Scientist: The target is the glycan binding protein Y3-like domain-containing protein from Xylariales, possibly a single domain of it.

Target: MQLNALILALLPAVATVSAECHRSGINWGVHRDAALRAVDAFCSPSGISGFFNQGQKKTRCVNTGQQHVDLEVQWVGRGGLTLNDGDCQKRLKDEILACDRGGRKTTADWYFSADPNEGRC

Starting minibinder: NQQIKEVKQQIKALKKDYDRKYKDFLKGMKKLKKKGANDPKVQEWMQDEVQLHALILQDFQQNLQQLQQQLQQLQQQQ

Predicted starting complex, target first:
């Protein structure tokens, strides 16, 4: 068999697409900016920030033309904890900006998800 | 006193945060108008953006009213 082990050189595996980015589904397309603004609209205590009981999840569905955004935040740590609006905004926007098909990630026991989907809420 | 100064600073920060969101809304609307202000699909996108900004404005107004009431109560305690 072919001996060119140098050709089999060890190109590092293509950088793993972050397990945090969705691999399928629709792209934000022209609606990425609207998704960022949806985060600004709903990262408030009456929305998806503020106080969370242990395990509590808060969600919003936001129309962006014939597409919508599903925003989710969940506290998966112990006891109750408050998420301030700024952290809510930063973490959800990070997923929108980093992931063309939306993403999700748990950081310091906070789960954040922003996902574009077909159709209206 | 110090509590009054803190509430006044919170009001200032709230207004600054809203000013940023309003500027972002205006930029988004300008961008959509360039895509085709007379295109019915773009008009739908602009309507959704207006609806989002209405929520941002409502949240700002409610928070501002709450802080102004808190400030009035603190000033009456002096």
């Amino acid at each position: 068999m072919q001996l060119n082990a140098l050709i089999l050189a060890l190109l590092p595996a293509v950088a793993t697409v972050s397990a945090e980015c969705h691999r399928s589904g629709i792209n934000w397309g022209v609606h990425r900016d609207a998704a960022l603004r949806a985060v600004d609209a709903f990262c408030s205590p009456s929305g998806i920030s503020g106080f969370f009981n242990q395990g509590q999840k808060k969600t919003r569905c936001v129309n962006t033309g014939q597409q919508h955004v599903d925003l989710e935040v969940q506290w998966v740590g112990r006891g109750g904890l408050t998420l301030n609006d700024g952290d809510c905004q930063k973490r959800l926007k990070d997923e929108i900006l980093a992931c063309d098909r939306g993403g999700r990630k748990t950081t310091a026991d906070w789960y954040f998800s922003a996902d574009p989907n077909e159709g209206r809420c | 006193n110090q509590q009054i100064k803190e509430v006044k600073q919170q009001i200032k920060a709230l207004k600054k945060d809203y000013d940023r969101k309003y500027k972002d809304f205006l930029k988004g609307m300008k961008k959509l108008k360039k895509k085709g202000a007379n295109d019915p699909k773009v008009q739908e996108w602009m309507q959704d953006e207006v609806q989002l900004h209405a929520l941002i404005l409502q949240d700002f107004q409610q928070n501002l009213q709450q802080l102004q009431q808190q400030l009035q109560q603190l000033q009456q305690q002096q």

All structures and outcomes here are computed predictions, not measurements.

The first design is L52→A. In the binder's second helix, L52 rests against target R37, A38 and V62. Is the variant predicted to hold on more tightly?

Colleague: Seemingly not; its grip loosens sharply, and no reliable bound arrangement emerges. Alanine is probably too short to fill the space leucine occupies.

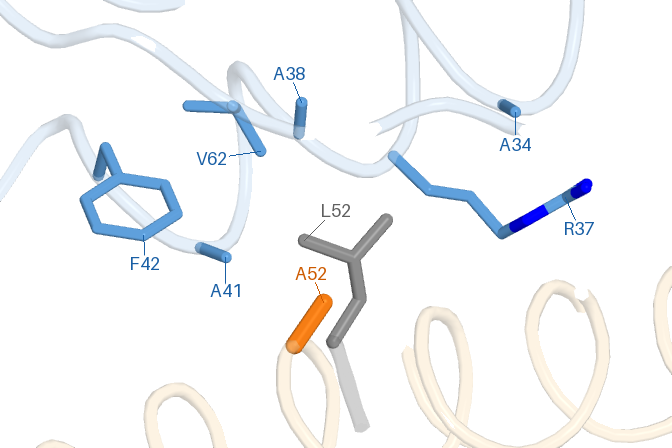
L52→A near target R37, A38 and V62, with the old side chain gray, the new one orange and target residues blue. These views use one predicted model apiece and draw its polar contacts as dashes; some don't hold up in repeat predictions, and the text doesn't count them.

Scientist: Binder L55 leans on target F42. Is L55→P favourable or unfavourable for binding?

Colleague: Strongly unfavourable, by prediction, with no convincing complex. Proline likely disrupts the helix as well as removing a nonpolar contact.

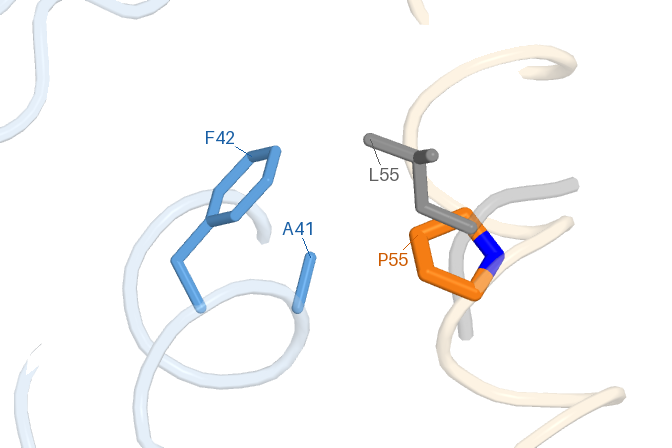
L55→P beside target A41 and F42.

Scientist: Next come D24→T, F25→M and D48→E. Binder D24 lies near the like-charged target D40, and F25 grazes target R37. Binder D48 forms a salt bridge with target R120 and a hydrogen bond to the target backbone at G65. With only these differences, would binding remain the same?

Colleague: No, it is expected to fall steeply. The binder's placement becomes uncertain. Lengthening D48 may upset its polar contacts, but any of the swaps could contribute.

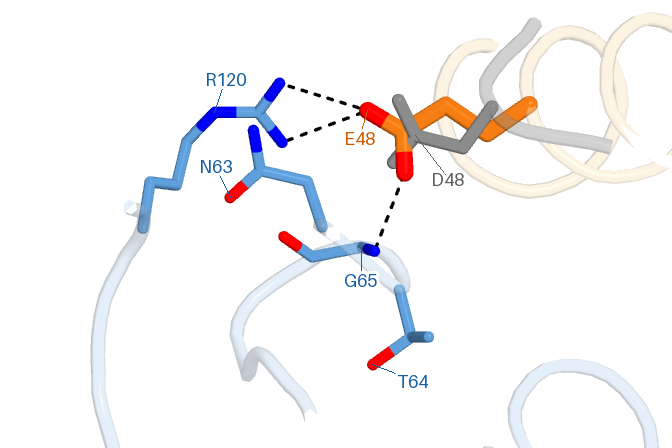
D48→E near target G65 and R120.

Scientist: Does L55→F, enlarging the side chain against target F42, give a tighter hold?

Colleague: Seemingly not; the modelled grip loosens. Phenylalanine reaches target F42, C61, V62 and N63, but the binder shifts, gaining contacts with target A41 and V30 while its R20 loses a salt bridge to target D40. The ring may be too bulky for the original fit.

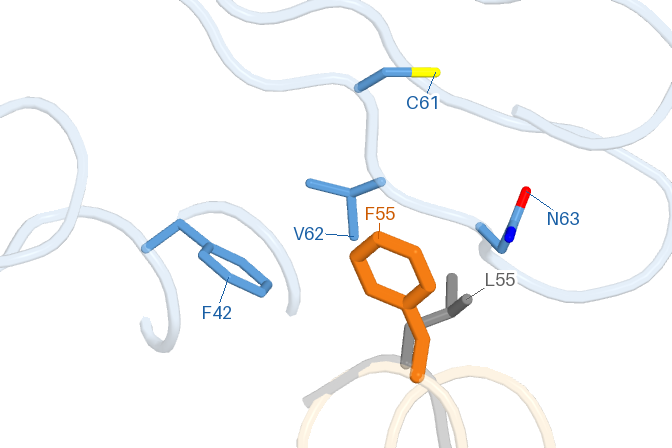
L55→F among target F42, C61, V62 and N63, with the old binder overlaid on the new pose.

Scientist: Consider W45→M, Q51→E and H53→F. Binder W45 touches target V30 and H31, while the other two have no consistent partner. Favourable or unfavourable?

Colleague: Favourable in the prediction, so this becomes the parent sequence that later swaps build on. M45 meets target D33, E51 forms a salt bridge with target R120, and F53 has no lasting contact. The binder shifts, its R20 leaving target D40 and its K21 hydrogen-bonding to the backbone of target A41. The new charge pair plausibly helps, though its effect isn't isolated.

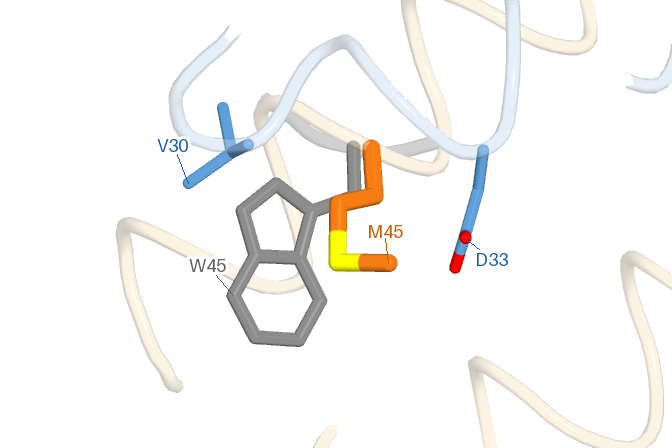
W45→M near target V30 and D33, with the old binder overlaid on the new pose.

Scientist: Now F25→L, K41→E and E44→D. Binder F25 brushes target R37, K41 and E44 touch target V30, and E44 also hydrogen-bonds to target H31. Would binding match the parent sequence's?

Colleague: No, predicted binding decreases. L25 loses touch, E41 stays against target V30, and D44 only skims it. Aspartate's shorter reach to target H31 may be part of the cost.

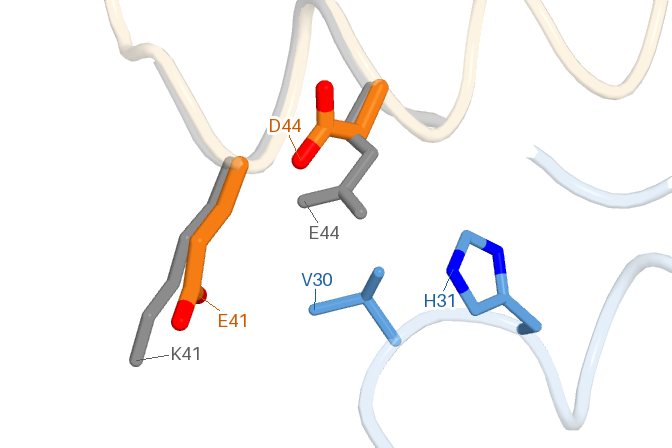
E44→D and K41→E near target V30 and H31.

Scientist: Binder E49 forms a salt bridge with target R37. Does E49→K hold on more tightly?

Colleague: Seemingly not; the computed grip is far looser, with no dependable docking. Lysine puts a positive charge beside arginine, probably turning attraction into repulsion.

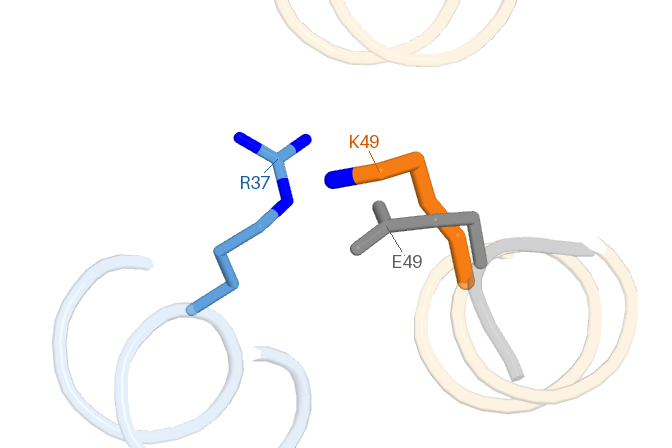
E49→K beside target R37, overlaid on the parent's pose.

Scientist: Take F25→Y, I56→L and D59→A. Binder F25 grazes target R37, I56 sits against target A41 and F42, and D59 pairs with target R60. Is the set favourable?

Colleague: It is predicted to be very unfavourable, and the binder finds no clear position. Losing the salt bridge or changing the branching at position 56 could matter, as could the added hydroxyl.

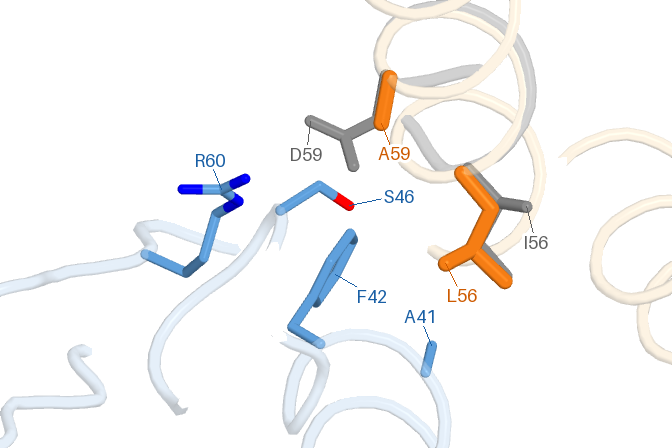
D59→A and I56→L near target A41, F42 and R60, overlaid on the parent's pose.

Scientist: If D59→L, replacing that partner of target R60, were the only difference, would binding remain the same?

Colleague: No, it would be expected to decrease. Leucine touches target F42, but the salt bridge goes, and binder L55 loses contact with target V62. The nonpolar contact apparently cannot replace the charge pair.

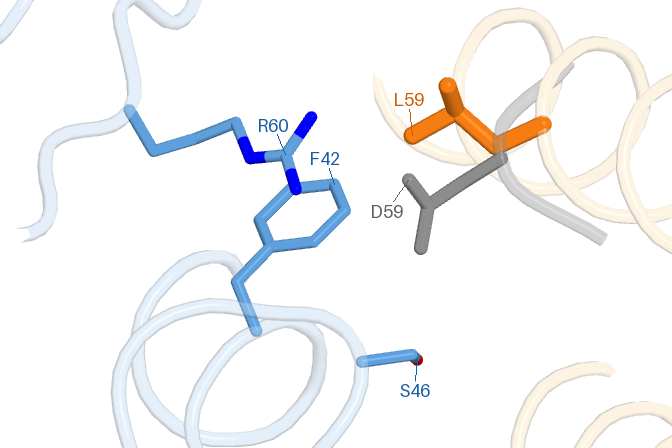
D59→L near target F42, S46 and R60.

Scientist: Next are E51→Q, L52→E and D59→E. Binder E51 and D59 pair with target R120 and R60, respectively, while L52 nestles against target R37, A38 and F42. Is the hold tighter?

Colleague: Seemingly not; it is predicted to be much weaker, without a trustworthy complex. Burying a charge at position 52 is a likely cause, perhaps compounded by neutralising E51.

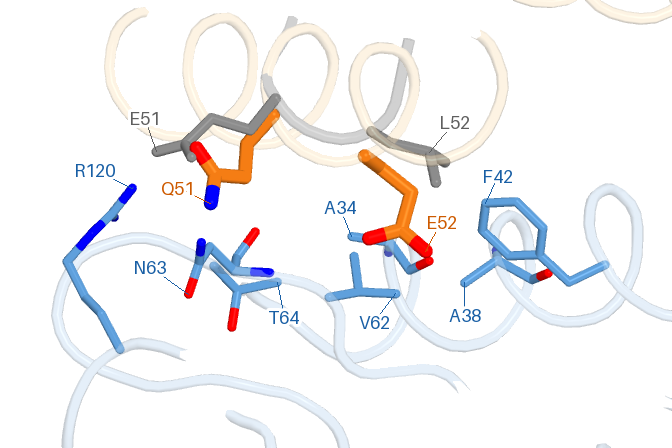
L52→E and E51→Q near target A38, F42 and R120, overlaid on the parent's pose.

Scientist: What about K21→D, D48→E and L52→A? Binder K21 hydrogen-bonds to the backbone of target A41. D48 now hydrogen-bonds to target H31 and touches target A34 and T64, and L52 covers target R37, A38 and F42. Favourable or unfavourable?

Colleague: Heavily unfavourable, as computed, with no reliable placement. L52→A alone has a similar effect on the starting design, so it may be sufficient here.

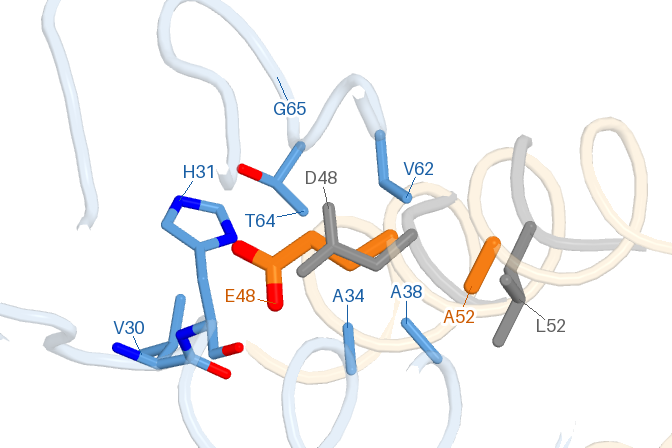
D48→E and L52→A near target H31, A34 and A38, overlaid on the parent's pose.

Scientist: G28, in the binder's first helix, has no regular target contact. With only G28→Q, would binding stay the same?

Colleague: No, predicted binding increases, and this becomes the parent sequence. Glutamine lies against target R37, although binder E44 lets go of target H31. The added contact may help, as may replacing flexible glycine with a better helix former.

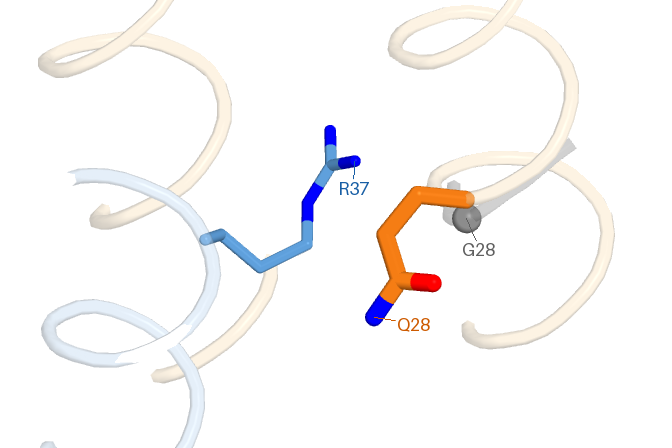
G28→Q beside target R37.

Scientist: Now E44→L, D48→E and E49→A. Binder E44 touches target V30, D48 engages target H31, A34 and T64, and E49 pairs with target R37. Does this design hold more tightly?

Colleague: Seemingly not; its modelled grip loosens. L44 meets target H31, E48 keeps the hydrogen bond, and A49 has no stable partner. Binder K41 and M45 also lose their contacts. Leaving target R37 without its acidic partner may contribute.

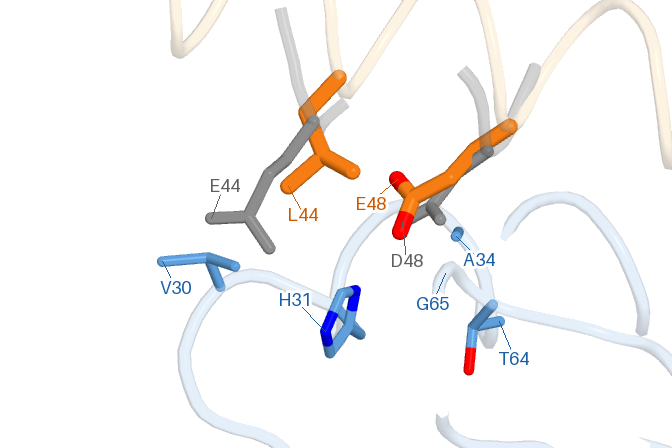
D48→E and E44→L near target V30, H31, A34 and T64.

Scientist: Consider E49→D, L52→D and N63→D. Binder E49 pairs with target R37, L52 covers target R37, A38 and F42, and binder N63 just reaches target S46. Favourable or unfavourable?

Colleague: Markedly unfavourable in the prediction, with no credible bound structure. As with glutamate, an acid at position 52 probably suits the largely nonpolar patch poorly, though the other swaps may share the blame.

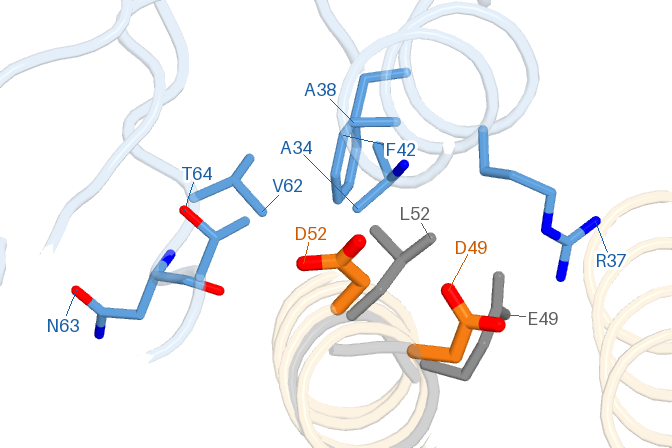
L52→D and E49→D near target R37, A38 and F42, overlaid on the parent's pose.

Scientist: Take R20→L, D24→V and Q28→V. Binder R20 now has no firm contact, D24 skims target R37, and Q28 rests on it. Would binding remain the same?

Colleague: Yes, it is expected to stay about the same, so the parent sequence is kept. L20 and V24 make no lasting contact, V28 still meets target R37, and binder D48 gains a hydrogen bond to the backbone of target G65. Position 28 apparently doesn't require glutamine specifically.

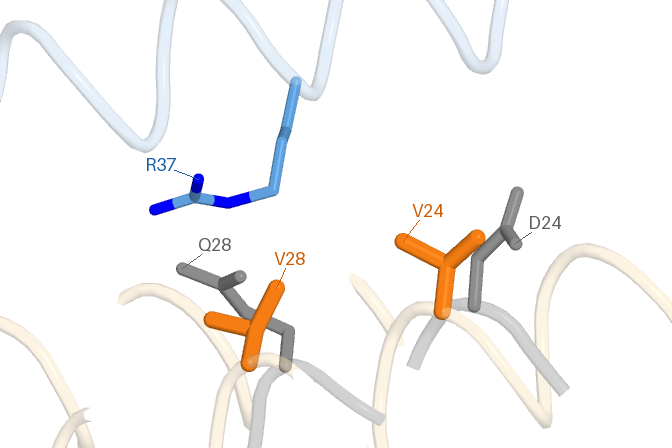
Q28→V and D24→V near target R37.

Scientist: How about Q28→E, E49→G and D59→E? Binder Q28 and E49 both contact target R37, and D59 pairs with target R60. Is the hold tighter?

Colleague: Seemingly not; the predicted grip stays similar, and the parent sequence stands. G49 loses target R37, but E28 forms a salt bridge with it, despite lying near the like-charged target D33. E59 keeps the bridge to target R60. E28 may be compensating for the lost E49.

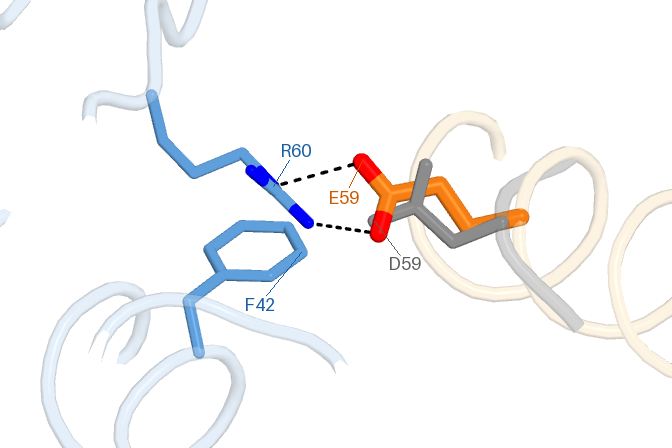
D59→E near target F42 and R60.

Scientist: Which design is best overall, and what does this target want?

Colleague: The best carries G28→Q, W45→M, Q51→E and H53→F. Its predicted binding is far better than the starting design's, with a confidently modelled interface.

Its sequence: NQQIKEVKQQIKALKKDYDRKYKDFLKQMKKLKKKGANDPKVQEMMQDEVELFALILQDFQQNLQQLQQQLQQLQQQQ

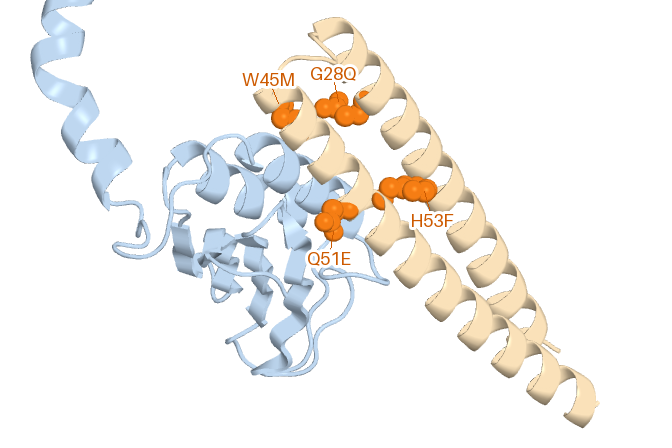
The final complex, with the target pale blue, the binder pale orange and side chains changed from the start as orange spheres.

Colleague: The predictions favour an aliphatic centre on the binder's second helix, with L52, L55 and I56 covering the patch around target A38, A41 and F42. Every design replacing L52 fares far worse, while I56 is never changed alone.

Around that centre, they favour acids facing arginines: binder E49 with target R37, E51 with target R120, and D59 with target R60. Glutamate at 59 seems tolerated, and position 28, which does better with glutamine than glycine, may supply the acid for target R37 instead. Binder D48 looks worth keeping against target H31, although glutamate there appears only alongside other swaps.

The predictions argue against a small or acidic residue at binder position 52, proline or phenylalanine at 55, a positive charge at 49, and removing the acid at 59.